The target is a dimethylsulfonioproprionate lyase family protein from the Acinetobacter calcoaceticus/baumannii complex.

Target sequence: MTESNINNLFSGFEKIDFNFQFAHDGNAKIYNYRKWNASSLSYFNFIDFVILPPNSSIGYHCHSEFDEEVYVIISGKGIMKVNNYEFEVKTGDVIVNPPNNCHGLTNKSSEEIKLVVLDACDRRLNKNVKK

Starting minibinder sequence: MEELEEIIKEDIEIIRSVIELIRAIYEEFPGVNKEKVKKLISIVKKGAKPVLEIAEENLENPVIRSQRKDLEDLIQSLDNLEKQ

Predicted complex (target, then binder):
């Protein structure tokens, strides 16, 4: 197994100059790095690299009917809330958060959570829905 | 048109990075829920198609013509991953 192909995503976390910030009124600051910013002509909003320290969270928040988010848990475990349902998530889980949903992620463990968030929003369809 | 070339370039880079992410998921997490990964692939394909459409509207520009070809190859890669 070559480390360059499998570890680009994971080893890249160690080299990132993260911003230490609150996310969606979470209970403690997290480490976030946004690789892309949305353009008005694309469906893609961003890809975020995220580290949640122990006892931190991405706060519960709601997305519009055009936003979809995918969380990929790279390492660690936590508690995901989607609408009214809580469930455990762990390393290797892929969580698809459909549009018009609310969600958050809480780390109640003693280890960090590392994850990637892909956010997609079809702003072109939103502008052209009534044509 | 230089602005449009840059926008398409950035979208191509995003799609490539997501393809690399998907490959890493399969390689690192062989027990992953494949239906969830297929949904991720579907989201990325849905996001890529409007970019391809914009490129197809601007083929008189040779840079964008090349970018359209790159986008088609990326979508084919996503299709191949989805069948895995």
């Amino acid at each position: 197994m070559t480390e360059s192909n499998i570890n680009n995503l994971f080893s890249g976390f160690e080299k990132i100059d993260f911003n230490f910030q609150f996310a969606h009124d979470g209970n403690a600051k997290i480490y976030n790095y946004r690789k892309w910013n949305a353009s008005s002509l694309s469906y893609f909003n961003f890809i975020d690299f995220v580290i949640l320290p122990p006892n931190s969270s991405i706060g519960y928040h709601c997305h519009s009917e055009f936003d979809e988010e995918v969380y990929v848990i790279i390492s660690g475990k936590g508690i995901m809330k989607v609408n009214n349902y809580e469930f455990e998530v762990k390393t290797g889980d892929v969580i698809v958060n459909p549009p018009n949903n609310c969600h958050g992620l809480t780390n109640k463990s003693s280890e960090e959570i590392k994850l990637v968030v892909l956010d997609a929003c079809d702003r072109r369809l939103n502008k052209n829905v009534k044509k | 048109m230089e602005e449009l070339e840059e926008i398409i370039k950035e979208d191509i880079e995003i799609i490539r990075s997501v393809i690399e992410l998907i490959r890493a998921i399969y390689e690192e997490f062989p027990g992953v829920n494949k239906e969830k990964v297929k949904k991720l692939i579907s989201i990325v394909k849905k996001g890529a198609k409007p970019v391809l459409e914009i490129a197809e509207e601007n083929l008189e520009n040779p840079v964008i013509r090349s970018q359209r070809k790159d986008l088609e190859d990326l979508i084919q890669s996503l299709d191949n991953l989805e069948k895995q």

All structures and outcomes here are computed predictions, unconfirmed by experiment.

Judged against the starting binder, our initial working design, leucine 21 to threonine confers diminished predicted binding. Leu21, on helix 1, rests against the target's Leu9 and Val116, whereas threonine only grazes these and Ile74. A shorter, partly polar side chain probably fills this hydrophobic patch poorly, and leucine stays.

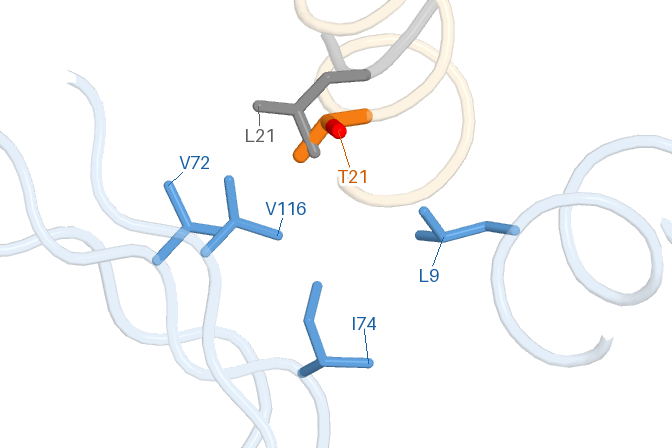
Leucine 21 to threonine, with the old side chain in gray, the new one in orange, and target Leu9, Val72, Ile74 and Val116 in blue. The close-ups each come from a single predicted structure, whose polar contacts are dashed; the description keeps to bonds found in a majority of the models.

The likely effect of leucine 21 to asparagine is that binding gets much weaker. No reliable bound arrangement emerges, so there are no new contacts to inspect. Plausibly, an amide is costly to bury beside the target's Leu9 and Val116, whose side chains offer no hydrogen bonds. We keep leucine.

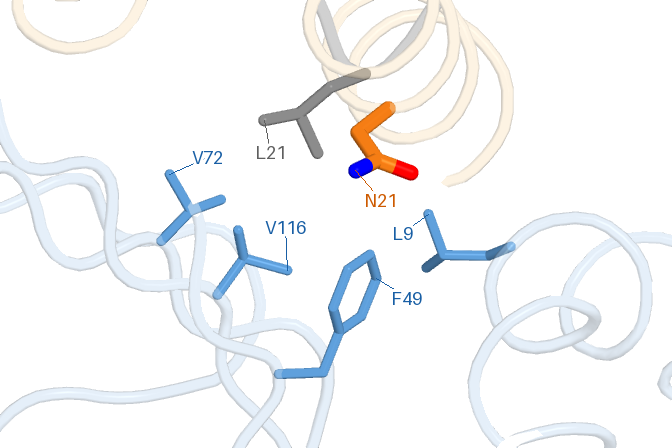
Leucine 21 to asparagine, with target Leu9, Phe49, Val72 and Val116.

The lysine 36 to leucine variant is predicted to engage the target less strongly than the working design. Lys36, on helix 2, lies against the target's Val94, and leucine keeps that contact while adding Val96. The contacts do not explain the decline, and the mutation is dropped.

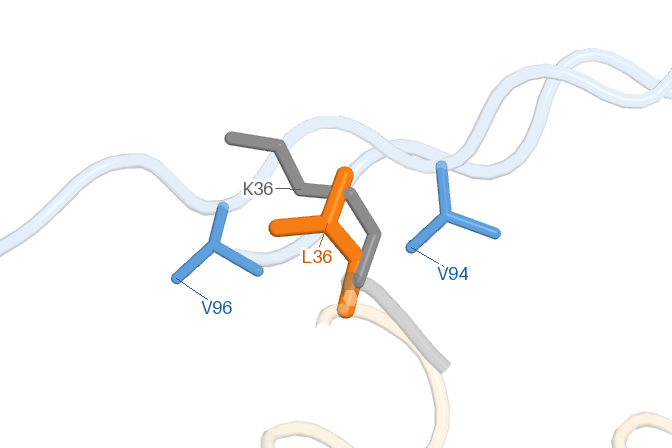
Lysine 36 to leucine, beside target Val94 and Val96.

Once valine 32 to tyrosine, lysine 36 to methionine and leucine 40 to tyrosine are introduced, modelled binding becomes weaker. Tyr32 meets target Gly92, Met36 trades target Val94 for Val96, and Tyr40 reaches target Phe44 and Leu118 as well as Val70. Elsewhere, contacts with the target's Ile74 and Glu68 disappear, and binder Lys39 leaves target Val96. The added bulk may disturb neighboring packing, but no single mutation can be blamed, and none is kept.

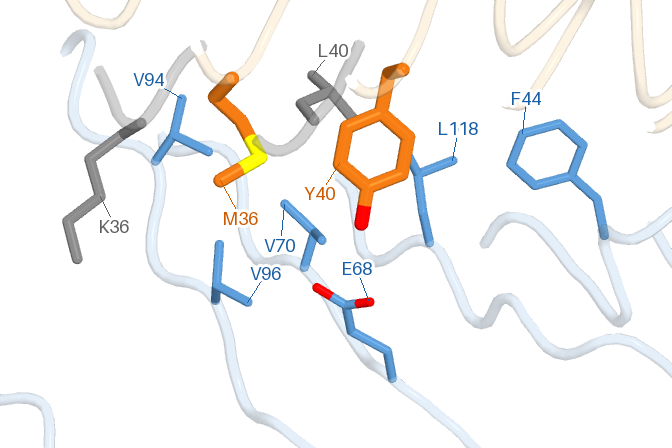
Leucine 40 to tyrosine and lysine 36 to methionine, with target Phe44, Val70, Val94, Val96 and Leu118.

The model suggests that leucine 40 to phenylalanine leaves affinity higher than before. From helix 2, leucine contacts the target's Val70, while phenylalanine also covers Val72 and Leu118. A broad, nonpolar ring seems well matched to these hydrophobic strand residues, even though binder Ile14 loosens against target Phe44. Phe40 enters the working design.

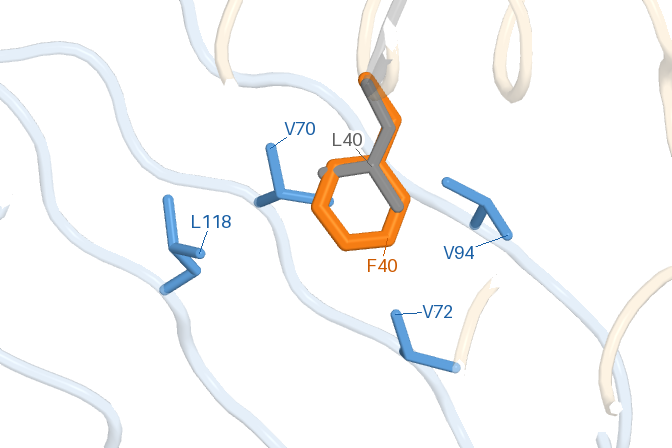
Leucine 40 to phenylalanine, among target Val70, Val72, Val94 and Leu118.

For the variant with isoleucine 7 to leucine, glutamate 20 to aspartate and phenylalanine 29 to valine, we'd expect weaker binding than the working design's. Position 7 keeps target Leu41 but loses Ser39, and position 20 has no stable contact either way. In the binder's loop, Val29 keeps target Gly92 but loses Thr91. The binder also shifts, rearranging the hydrogen bonds of its Glu10 and Asp11. Either the reduced packing or the shift could be responsible, and the variant is set aside.

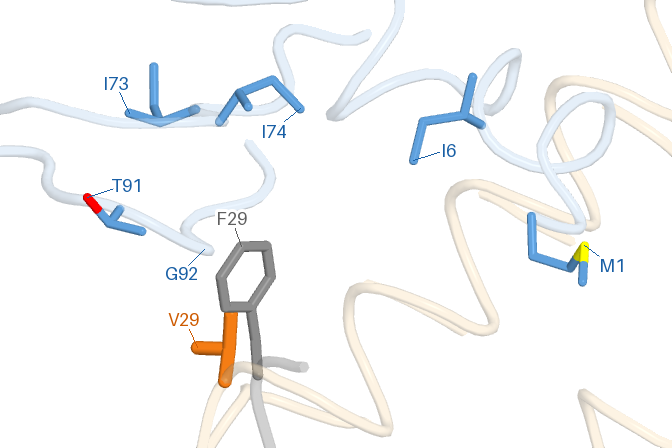
Phenylalanine 29 to valine, near target Ile74, Thr91 and Gly92.

Judged against the working design, isoleucine 7 to valine, aspartate 11 to isoleucine and glutamate 28 to leucine together confer greatly diminished predicted binding. The binder cannot be placed with confidence. Beforehand, Ile7 touches target Ser39 and Leu41, Glu28 makes only glancing contact, and Asp11 hydrogen bonds to target Asn37, Ser40 and the backbone of Leu41. An isoleucine side chain cannot form those bonds, which makes position 11 a suspect, though this variant does not isolate it. All three mutations are discarded.

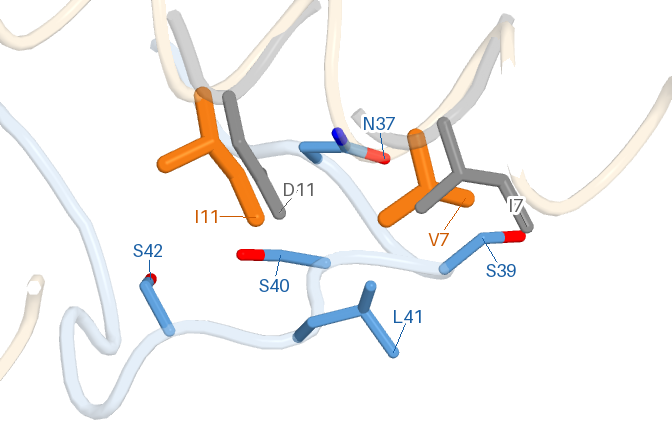
Aspartate 11 to isoleucine and isoleucine 7 to valine, laid onto the earlier design's pose beside target Asn37, Ser39, Ser40, Leu41 and Ser42.

The likely effect of aspartate 11 to tyrosine alone is that binding gets much weaker. The ring settles against target Phe44, but the aspartate's hydrogen bonds to the target loop vanish, as does the bond from binder Glu10 to target Asn37. This loop appears to need a compact hydrogen bond acceptor, and aromatic packing seems a poor substitute. Asp11 stays.

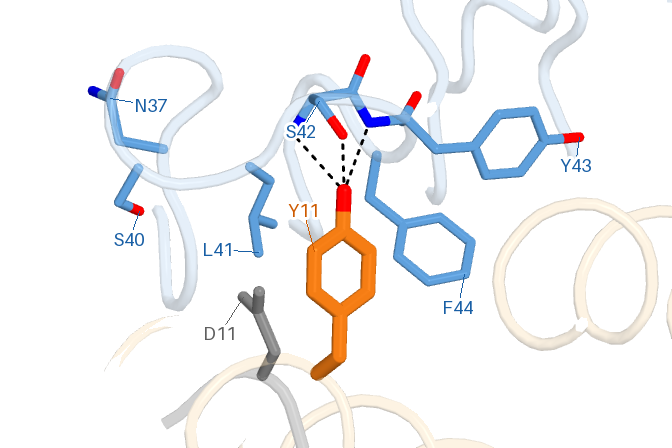
Aspartate 11 to tyrosine, with target Asn37, Ser40, Leu41 and Phe44.

The variant with valine 18 to threonine, valine 37 to leucine and phenylalanine 40 to leucine is predicted to engage the target less strongly than the working design. Thr18 only skims target Leu118, which valine pressed against, and Leu40 retains target Val70 but gives up Val72 and Leu118. Position 37 remains marginal. Thinner coverage of the hydrophobic strands is a reasonable explanation, consistent with the earlier comparison at position 40. The working design stands.

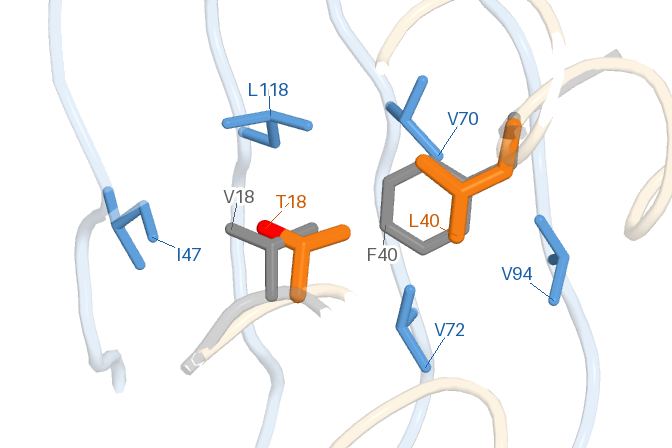
Phenylalanine 40 to leucine and valine 18 to threonine, with target Ile47, Val70, Val72, Val94 and Leu118.

Once isoleucine 14 to valine, proline 50 to tyrosine and aspartate 79 to glutamate are introduced, the design is predicted to bind more tightly. Ile14 was only brushing the target, whereas the smaller Val14 nestles against its Trp36, Phe44 and Ile47. Tyr50 contacts target Tyr43, as proline did, and Glu79 on helix 3 makes no lasting contact.

The binder also shifts. Its Glu10 and Asp11 release target Asn37 and form hydrogen bonds to target Ser42 and the Tyr43 backbone, respectively. Valine may let helix 1 seat more snugly, and replacing proline may steady helix 2, but the contributions cannot be separated. All three mutations are carried forward.

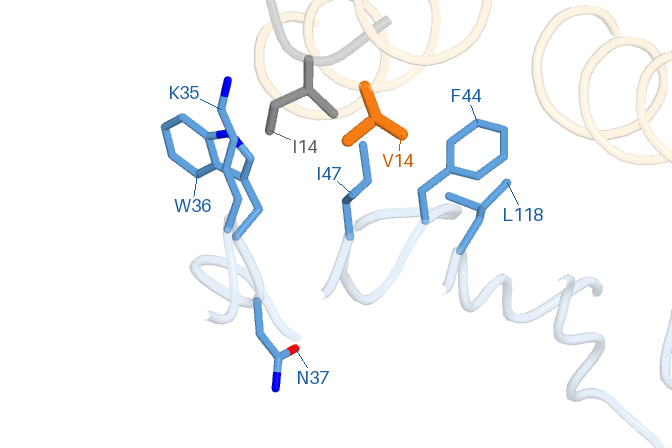
Isoleucine 14 to valine, with target Trp36, Asn37, Phe44 and Ile47.

The model suggests that glutamate 20 to glutamine leaves affinity about where it was. A faint contact with target Ser4 gives way to a faint one with Ile6. The charge probably matters little at this edge of the interface, and we retain glutamate.

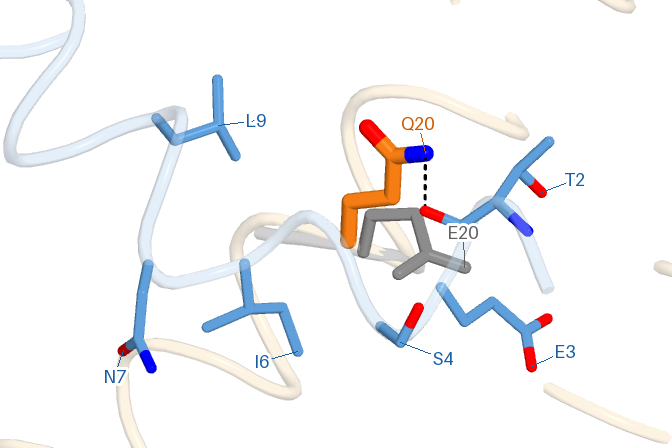
Glutamate 20 to glutamine, near target Ser4, Ile6 and Leu9.

For the phenylalanine 29 to histidine variant, we'd expect weaker binding than the working design's. Phe29 spans the target's Phe10, Ile74, Thr91 and Gly92, while histidine holds only Thr91 and Gly92. Binder Glu28 also loses target Phe10. The smaller, more polar ring seems less suited to the hydrophobic side of this site, at least in this sequence. Phe29 stays.

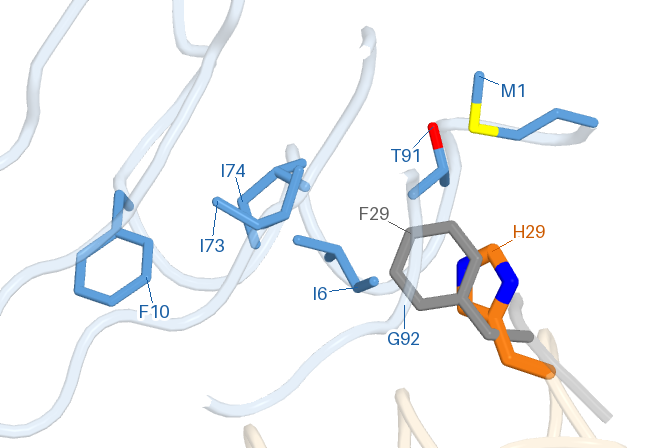
Phenylalanine 29 to histidine, with target Phe10, Ile74, Thr91 and Gly92.

Judged against the working design, lysine 36 to alanine confers essentially no change in predicted binding. Alanine still reaches target Val94, suggesting that lysine's length and charge are dispensable here. Lost charge is therefore a doubtful explanation for the earlier leucine result. The working design keeps lysine.

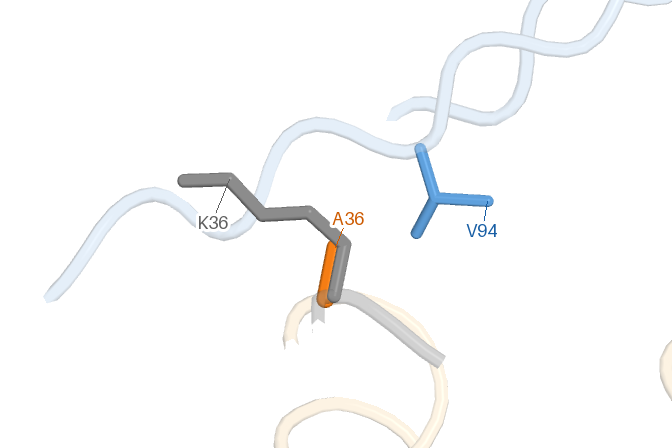
Lysine 36 to alanine, beside target Val94.

The likely effect of combining phenylalanine 29 to histidine, lysine 36 to alanine and valine 51 to serine is that binding gets neither stronger nor weaker. His29 again loses target Phe10 and Ile74, Ala36 holds target Val94, and Ser51 gives up a light touch on target Tyr43. Binder Val37 gains packing against target Val94, but the contacts do not clearly explain why histidine is tolerated this time. The variant is not adopted.

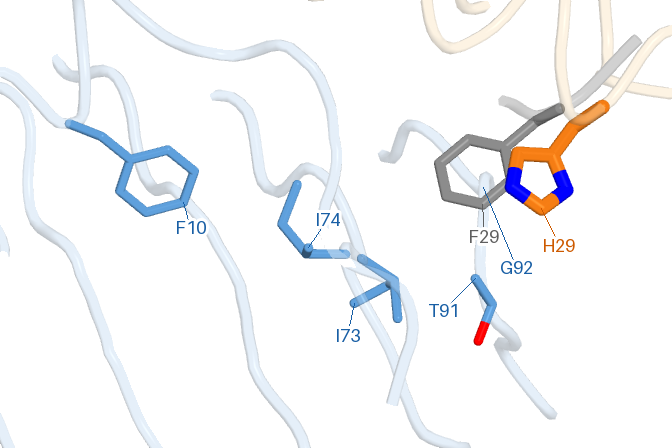
Phenylalanine 29 to histidine in the combined variant, with target Phe10, Ile74, Thr91 and Gly92.

The serine 17 to alanine variant is predicted to engage the target about as strongly as the working design. Serine lightly touches target Lys35 and Ile47, and alanine grazes just Ile47. The hydroxyl apparently contributes little, and the working design is unchanged.

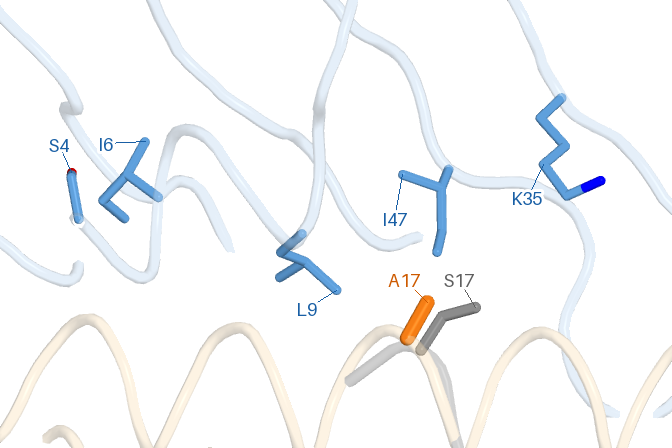
Serine 17 to alanine, near target Lys35 and Ile47.

Once valine 14 to leucine, glutamate 27 to lysine and phenylalanine 29 to histidine are introduced, modelled binding is neither tighter nor weaker. Leu14 keeps target Phe44 and Ile47 but loses Trp36, position 27 has no stable partner, and His29 sheds target Phe10 and Ile74. The binder shifts, with its Asp11 bonding to target Asn37 and Ser42 in place of the Tyr43 backbone. This rearrangement may offset the lost packing. None of the mutations is retained.

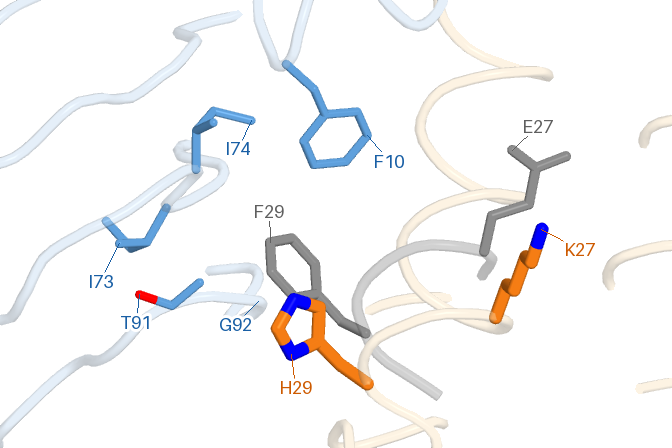
Phenylalanine 29 to histidine and glutamate 27 to lysine, with target Phe10, Ile74, Thr91 and Gly92.

The model suggests that valine 14 to leucine, isoleucine 15 to alanine and alanine 48 to glycine together leave affinity lower than before. Leu14 preserves valine's partners, but Ala15 no longer reaches target Phe44, and Gly48 loses a slight contact with the same ring. Uncovering that ring is a plausible cost, and glycine may also loosen helix 2. We set the variant aside.

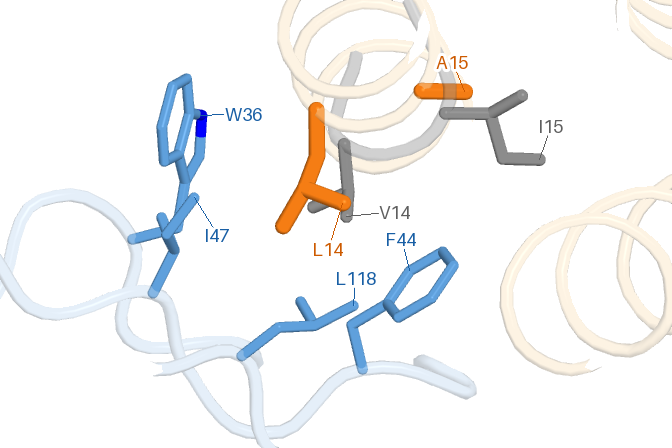
Valine 14 to leucine and isoleucine 15 to alanine, with target Trp36, Phe44, Ile47 and Leu118.

For the variant with isoleucine 7 to alanine, glutamate 20 to glycine and glycine 47 to alanine, we'd expect weaker binding than the working design's. Ala7 still meets target Leu41, Gly20 remains peripheral, and Ala47 gains firmer contact with target Tyr43 and Phe44. Elsewhere, binder Glu28 and Lys46 lose packing against target Phe10 and Asp122, respectively. Those losses, a smaller side chain at position 7 or a flexible glycine in helix 1 could each contribute. These mutations are dropped.

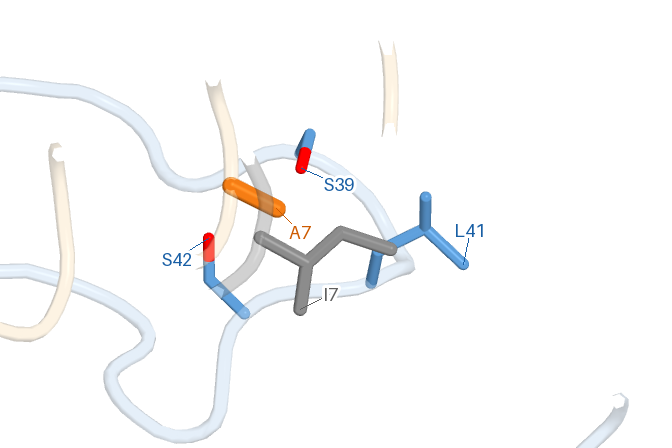
Isoleucine 7 to alanine, beside target Ser39, Leu41 and Ser42.

The best design overall carries isoleucine 14 to valine, leucine 40 to phenylalanine, proline 50 to tyrosine and aspartate 79 to glutamate. It is predicted to bind far better than the starting binder, through a confidently modelled interface.

Final sequence: MEELEEIIKEDIEVIRSVIELIRAIYEEFPGVNKEKVKKFISIVKKGAKYVLEIAEENLENPVIRSQRKDLEDLIQSLENLEKQ

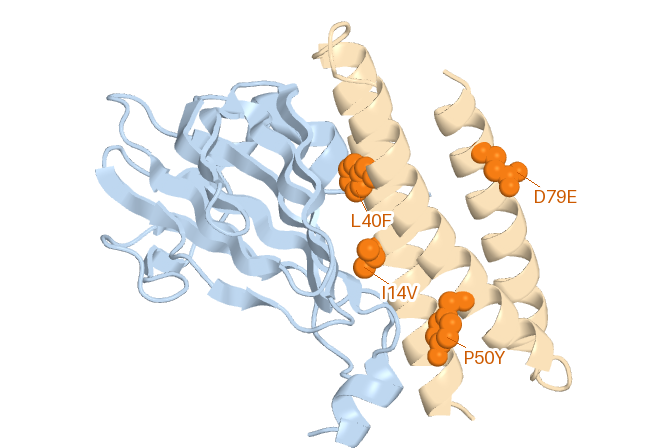
The final complex, with the target in pale blue, the binder in pale orange, and side chains that differ from the start as orange spheres.

Against this target, the predictions favor broad hydrophobic coverage of the strands beside a polar anchor on the loop. On the binder, that means a nonpolar aromatic ring at position 40 for target Val70, Val72 and Leu118, leucine at 21 for target Val116, and aliphatic side chains at 18 and 25. Valine at 14 and isoleucine at 15 cover the patch around target Phe44, although Val14 was favored only together with Tyr50 and Glu79. The anchor is binder Asp11, which accepts hydrogen bonds from the backbone of target Tyr43 and Phe44, with binder Glu10 bonding nearby. At the edges, binder Ile7 meets target Leu41, Tyr50 meets target Tyr43, and Lys46 pairs with the target's acidic Glu68 and Asp122. Phenylalanine is the safer choice at 29, though histidine is tolerated in some combinations.

The predictions disfavor small polar residues at 21, replacing Asp11 with a bulky or nonpolar side chain, and combinations that trim the packing at 15, 18 or 40. Modest changes at 17 and 20, or alanine at 36, make little predicted difference, while leucine at 36 shows that an added hydrophobic contact does not guarantee a gain.